# Sequence edits in a minibinder against a DUF309 domain-containing protein

The target is a DUF309 domain-containing protein with the sequence: MNLEGAFILPERVPSFSFIINIGELVKGVWKMNEVTKRFLRLFNDEQDFYECHEIFEEAWKRSQDPVEAQFYKALVQVATAQFKLKKGVLRGVRKLYEYAYPSLQSLPDKLQGVDLAKLRQDFQALVDGLPSEHYIGEDDYEKYGLRLLKIHKIT

The starting minibinder has the sequence: QTNEEIAFRLFIYLFFEATAEELREKLKTKGSDVFAALGIAAADADDDDAFLRAVFSFARENQ

Predicted structure:
Amino acid sequence: MNLEGAFILPERVPSFSFIINIGELVKGVWKMNEVTKRFLRLFNDEQDFYECHEIFEEAWKRSQDPVEAQFYKALVQVATAQFKLKKGVLRGVRKLYEYAYPSLQSLPDKLQGVDLAKLRQDFQALVDGLPSEHYIGEDDYEKYGLRLLKIHKIT
Amino acid sequence: QTNEEIAFRLFIYLFFEATAEELREKLKTKGSDVFAALGIAAADADDDDAFLRAVFSFARENQ
């Protein structure tokens, strides 16, 4: 009898400790901290995706809350995809979606006044609409009917 | 930060920086934790191919 067939396959260790304080969950849904306000201006108004990743990487490194850290990490990936879209590197946009999707899916629909459900839908729609090319011209995305994402506040 | 978290940072930098020199400068400004995790000597060998292989290998192995 061979015991080698009894492989212990992947233990998933989802940390449930981040989930359940209802008062903090409600507060975290609506209250937007200052670094997130700055991120939204950079992302939506300035399209400075390089600076977007800089400030949220630092926020992620300092965060002590797993859901908040996942929020910063996921939005860094979204901003990186937008940078690549502006550069016309569509392969990079698809790759970043692959990495970001599980993180975005695991987050609440609303966090820090941000409509993450809408962001997930919009990112999926962007990727679904990409042409098959790996590369287009820098800043040519509009010629292909593509638009940069916007991050929407909850209403 | 864990090696997985450092690998995430390095992976993101690879999307933003266009050249080995730009990446090397980025790592220098980010402090010693990323450099130490790569195990590259303090001068980070002037061989760009060796440098980039170390970065890709670390990022791939720690995702």

All structures and outcomes described here are computed predictions, and none has been tested by experiment.

1. With the edit G31K, predicted affinity falls far below that of the parent sequence, meaning the best design so far. Binder G31 lies in a loop and makes no steady target contact, yet the mutant has no reliable binding pose. The contacts do not explain this loss, and the edit is set aside.

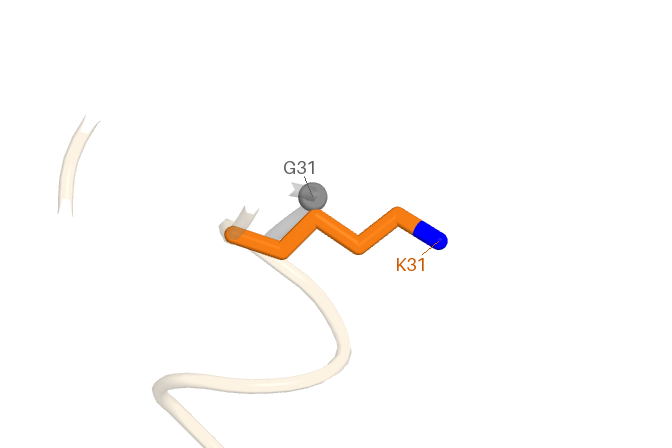
G31K laid onto the parent's pose, with the old residue gray and the new one orange; target residues, blue in close-ups, are too distant to be drawn here. Throughout, dashed lines are the polar contacts of just the one model drawn; a bond that most other predictions lack is treated as absent in the text.

2. After R9V, the predicted affinity is much lower. In helix 1, binder R9 lies against target E57, W60 and K61, forming a salt bridge with E57 despite the like charge of K61. The mutant cannot be placed with confidence, probably because valine has neither the reach nor the charge of arginine. R9 stays.

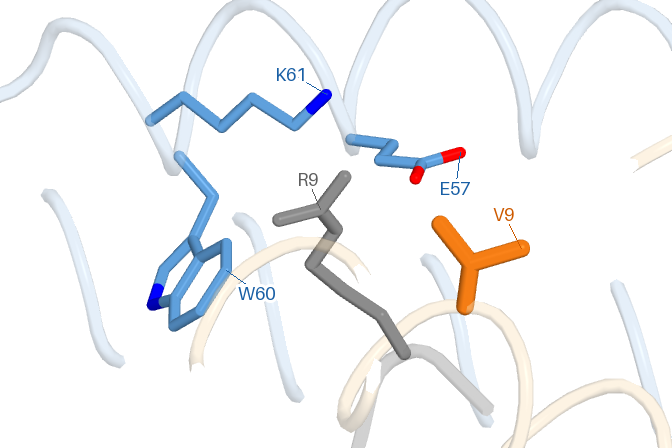
R9V with target E57, W60 and K61.

3. Together, Y13R, F15W and F16Y seem to hurt modelled binding severely. In the parent sequence, binder Y13 hydrogen-bonds to target E57, binder F15 meets target T80, K84 and L96, and binder F16 sits among target F49, Y50, H53, T80 and F83. No dependable complex emerges. Larger rings may crowd this surface, but no single edit can be blamed, and all are dropped.

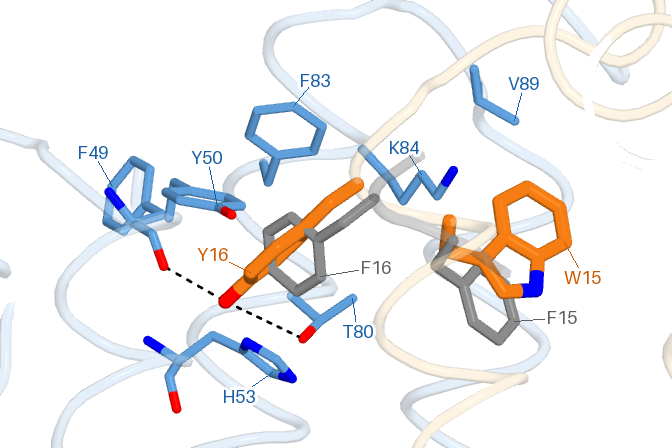
F15W and F16Y with target F49, Y50, H53, T80, F83 and K84.

4. Swap in E5D and the binder is predicted to bind about as well as the parent sequence. This helix 1 residue still touches target W60 and gains a salt bridge to target K73, while binder K30 loses one to target E58. The changes may offset each other, and the parent sequence stands.

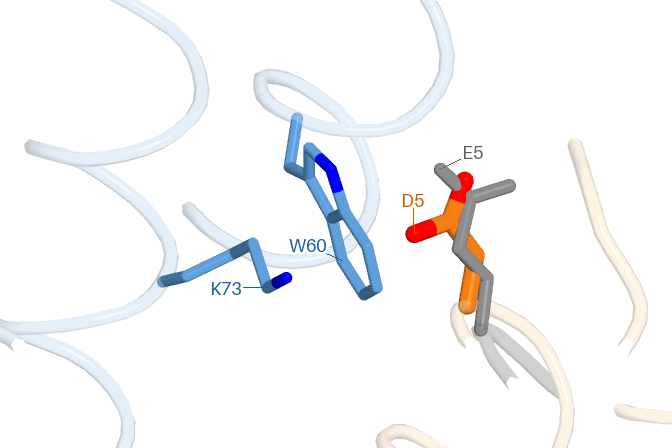
E5D with target W60 and K73.

5. With E5D and G31K combined, predicted affinity is greatly diminished. The binder's placement is uncertain, as with G31K alone, so the shorter acid at position 5 evidently does not compensate. The pair is not kept.

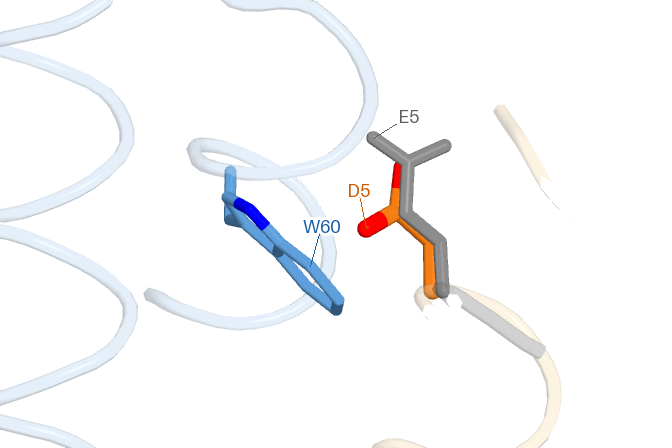
The E5D edit of the double mutant, with target W60.

6. After F8L, the computed affinity is far lower. Binder F8, in helix 1, rests against target W60, K73 and Q77, whereas the mutant finds no convincing pose. Leucine is also hydrophobic, which suggests that the size or flat face of the ring matters here. F8 is retained.

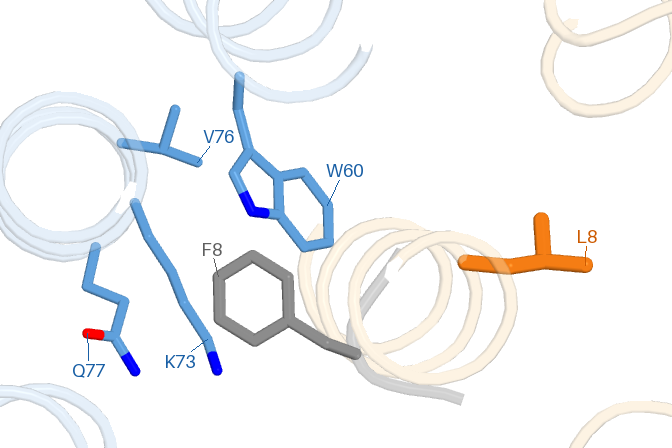
F8L laid onto the parent's pose, with target W60, K73, V76 and Q77.

7. The helix 1 pair F11Q and F16L seems to help predicted binding. Binder Q11 keeps the contact with target Y99, and binder L16 keeps target Y50, H53, T80 and F83 but gives up F49. Binder I12 now reaches target Q77 and binder F15 reaches target Y99, although binder K30 loses its bridge to target E58. Smaller side chains may let the helix settle better, but their contributions cannot be separated. Both edits enter the parent sequence.

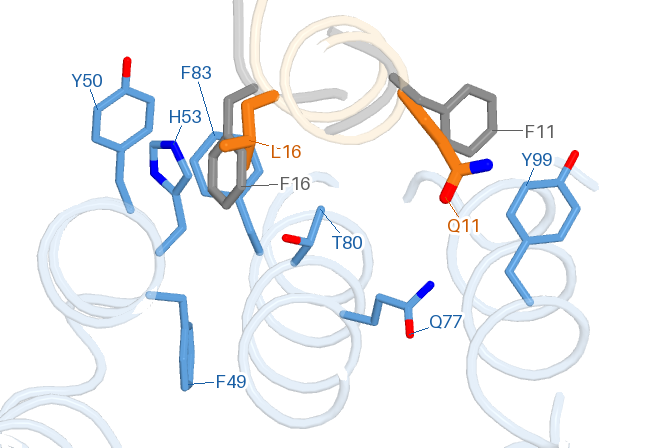
F11Q and F16L with target F49, Y50, H53, T80, F83 and Y99.

8. Swap in Y13V and K30A and the mutant is expected to be a far weaker binder. Valine cannot supply the hydrogen bond from binder Y13 to target E57, nor alanine the salt bridge from binder K30, in helix 2, to target E54. Either loss could underlie the lack of a reliable pose. Neither edit is kept.

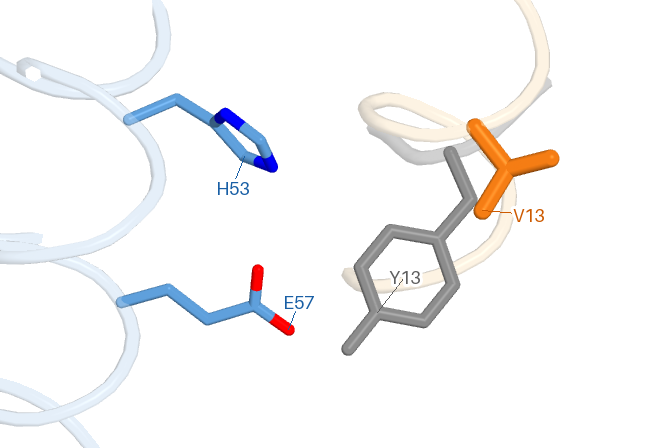
Y13V with target H53 and E57.

9. With F8E and K26F, predicted affinity drops steeply. The first edit replaces the ring beside target W60 with an acid. The second removes a helix 2 lysine that hydrogen-bonds to target Y50 and pairs with target E54. Both are plausibly costly, but the complex is too uncertain to interpret, and the parent sequence stands.

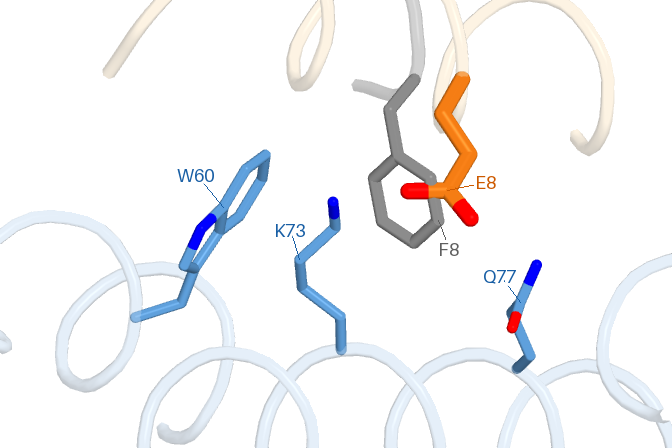
F8E laid onto the parent's pose, with target W60, K73 and Q77.

10. After K26Y, the modelled affinity is much lower. No trustworthy pose remains to show what becomes of the contacts with target Y50 and E54. Tyrosine can form hydrogen bonds but is bulky and neutral, so the site probably prefers a flexible, positive side chain. Binder K26 stays.

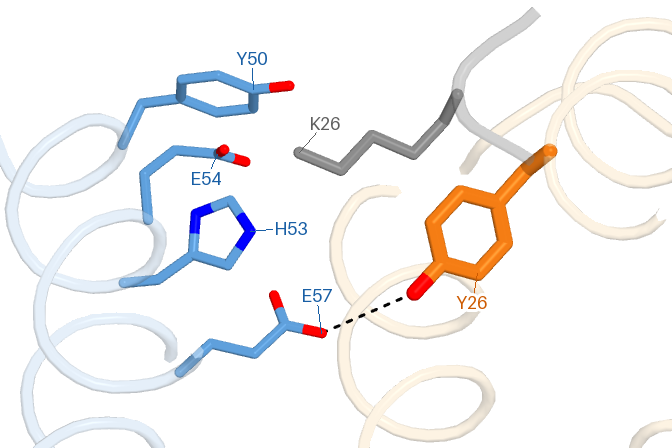
K26Y with target Y50, H53, E54 and E57.

11. The combination E5D, A18P and A59I seems to help computed binding. Binder D5 keeps target W60 and adds a salt bridge to target K73. Binder positions 18, in a loop, and 59, in helix 5, make no steady target contact before or after. Since E5D alone was neutral in the starting sequence, a stiffer loop or better internal packing may contribute, though neither is isolated. All three edits are carried forward.

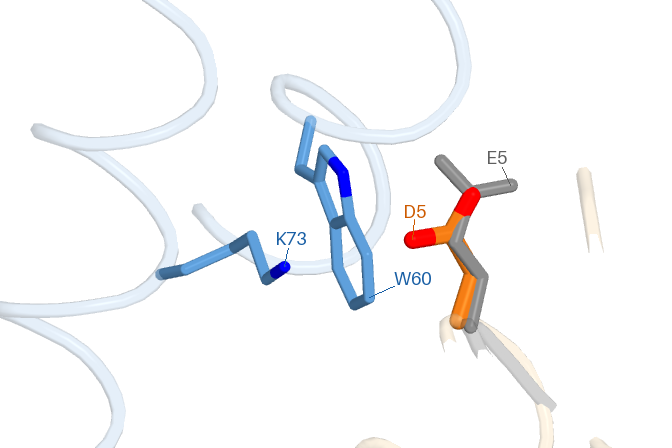
The E5D edit of the triple mutant, with target W60 and K73.

12. Swap in F15I and predicted binding ends up far weaker. Binder F15 spans target T80, K84, G92, K95, L96 and Y99, with a backbone hydrogen bond to K84. Isoleucine touches only T80 and K84 and lacks that bond. Among other shifts, binder K26 loses its hydrogen bond to target Y50. The short, branched side chain apparently cannot fill the space the ring occupies, and F15 is retained.

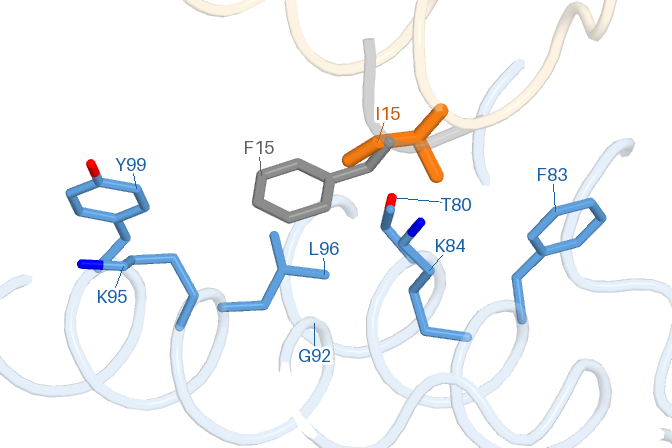
F15I with target T80, K84, G92, K95, L96 and Y99.

13. With L16R, predicted affinity is greatly diminished. Binder L16 nestles among target Y50, H53, T80 and F83, whereas the mutant has no well-defined placement. Burying a charge in this largely aromatic pocket is the likely cost. L16 stays.

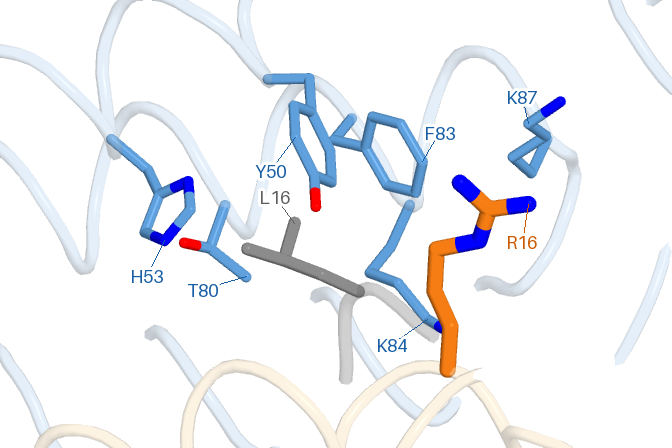
L16R laid onto the parent's pose, with target Y50, H53, T80, F83, K84 and K87.

14. After Y13N, the expected affinity is lower. Asparagine preserves the hydrogen bond to target E57 but no longer lies against that residue as the ring does. The bridge from binder D5 to target K73 also disappears. The hydrogen bond alone seems insufficient, and Y13 is kept.

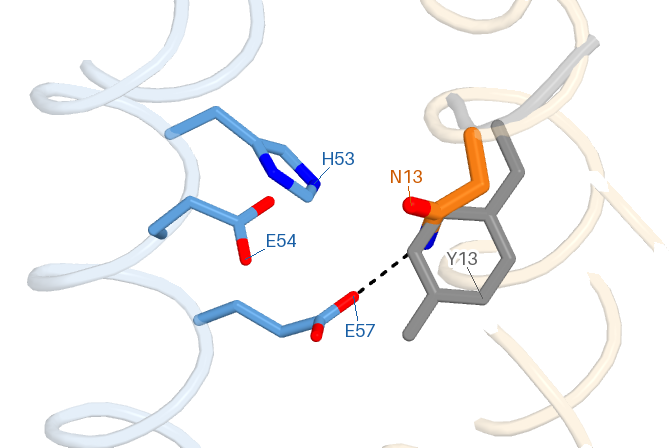
Y13N with target H53, E54 and E57.

15. Together, Y13H and E17Y seem to hurt predicted binding. Binder H13 only grazes target H53 and E57, without the hydrogen bond to E57. In the loop, binder Y17 touches and hydrogen-bonds to target Y50 just as glutamate does. The contacts point toward position 13, but the edits are not tested separately. Both are dropped.

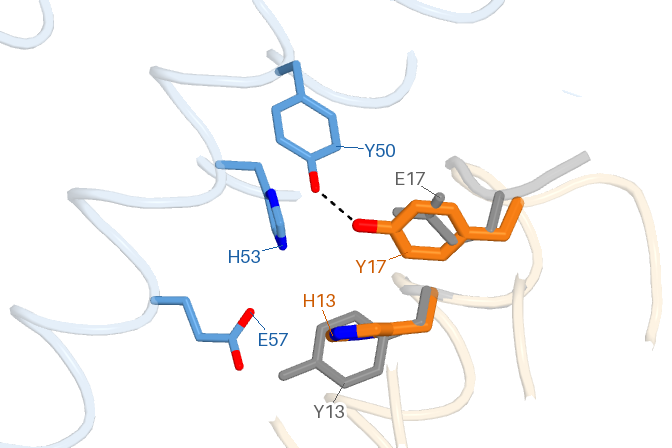
Y13H and E17Y with target Y50, H53 and E57.

16. Swap G31K into the current parent sequence and the mutant is predicted to be a stronger binder. Where glycine makes no steady contact, lysine forms salt bridges with target E54 and E57. Binder K26 gains a hydrogen bond to target H53, while the losses include the bridge from binder D5 to target K73. The same edit fares badly in mutants 1 and 5, so the edits adopted since may allow lysine to use this acidic patch, though the contacts do not show how. G31K is carried forward.

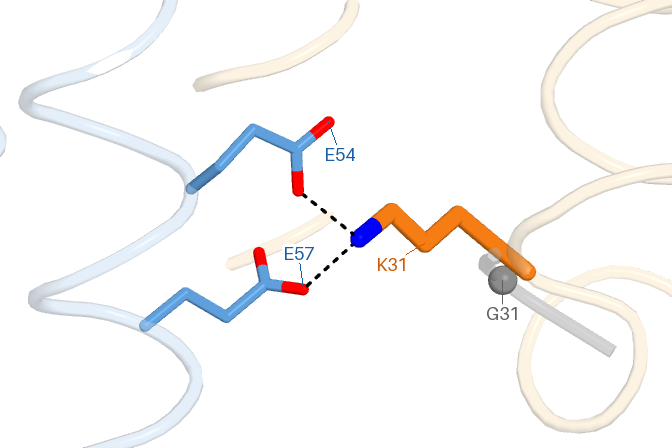
G31K with target E54 and E57.

17. With R9Q and Q11R, predicted affinity is diminished. Binder Q9 still rests on target E57 and W60 but cannot form the salt bridge to E57, and binder R11 simply maintains the contact with target Y99. The lost bridge is the likelier cause, although the pair leaves this unproven. Neither edit is kept.

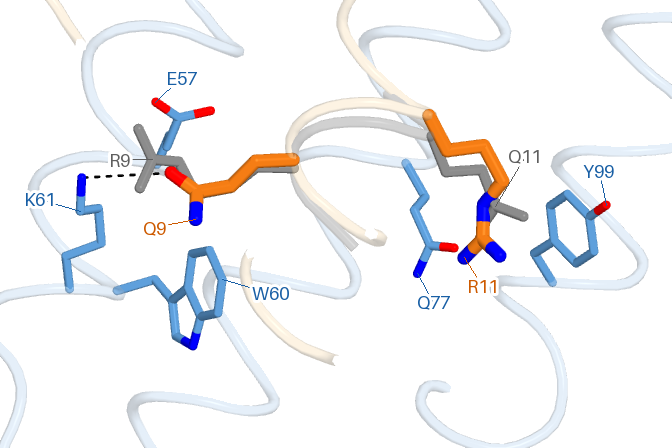
R9Q and Q11R with target E57, W60, K61, Q77 and Y99.

The best design overall is mutant 16, which carries E5D, F11Q, F16L, A18P, G31K and A59I. It has a confidently modelled interface and is predicted to bind far better than the starting minibinder.

Its sequence is: QTNEDIAFRLQIYLFLEPTAEELREKLKTKKSDVFAALGIAAADADDDDAFLRAVFSFIRENQ

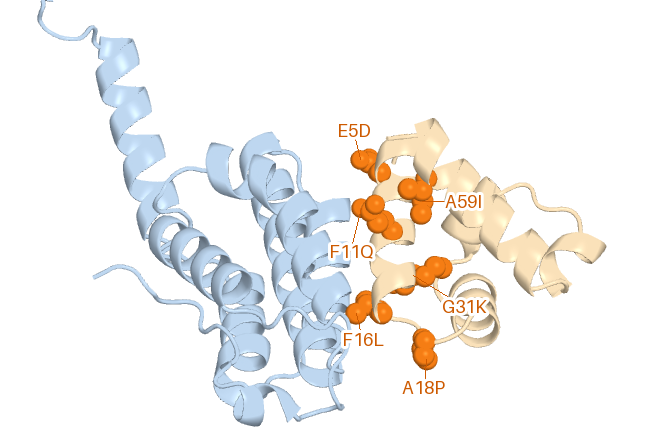
The final complex, with the target pale blue, the binder pale orange and the side chains that differ from the start as orange spheres.

For this target, the predictions favor a helix with a closely fitted hydrophobic face. Binder position 8 suits phenylalanine against target W60, K73 and Q77, as does position 15 against target T80, K84, L96 and Y99. Binder I12 sits between them on target V76 and Q77. Position 16 suits a nonpolar residue such as leucine beside target Y50 and F83, while position 11 can meet target Y99 with glutamine and needs no ring.

Around this face, the predictions favor positive charges and hydrogen bonds. Binder R9 and Y13 engage target E57, and binder E17 and K26 hydrogen-bond to target Y50. Lysine at binder position 31 pairs with target E54 and E57, but is favored only with the other adopted edits in place. The edits to avoid are those that trade the rings at 8 or 15 for smaller aliphatic side chains, put arginine at 16, shorten Y13, or remove the positive charge at 9 or 26.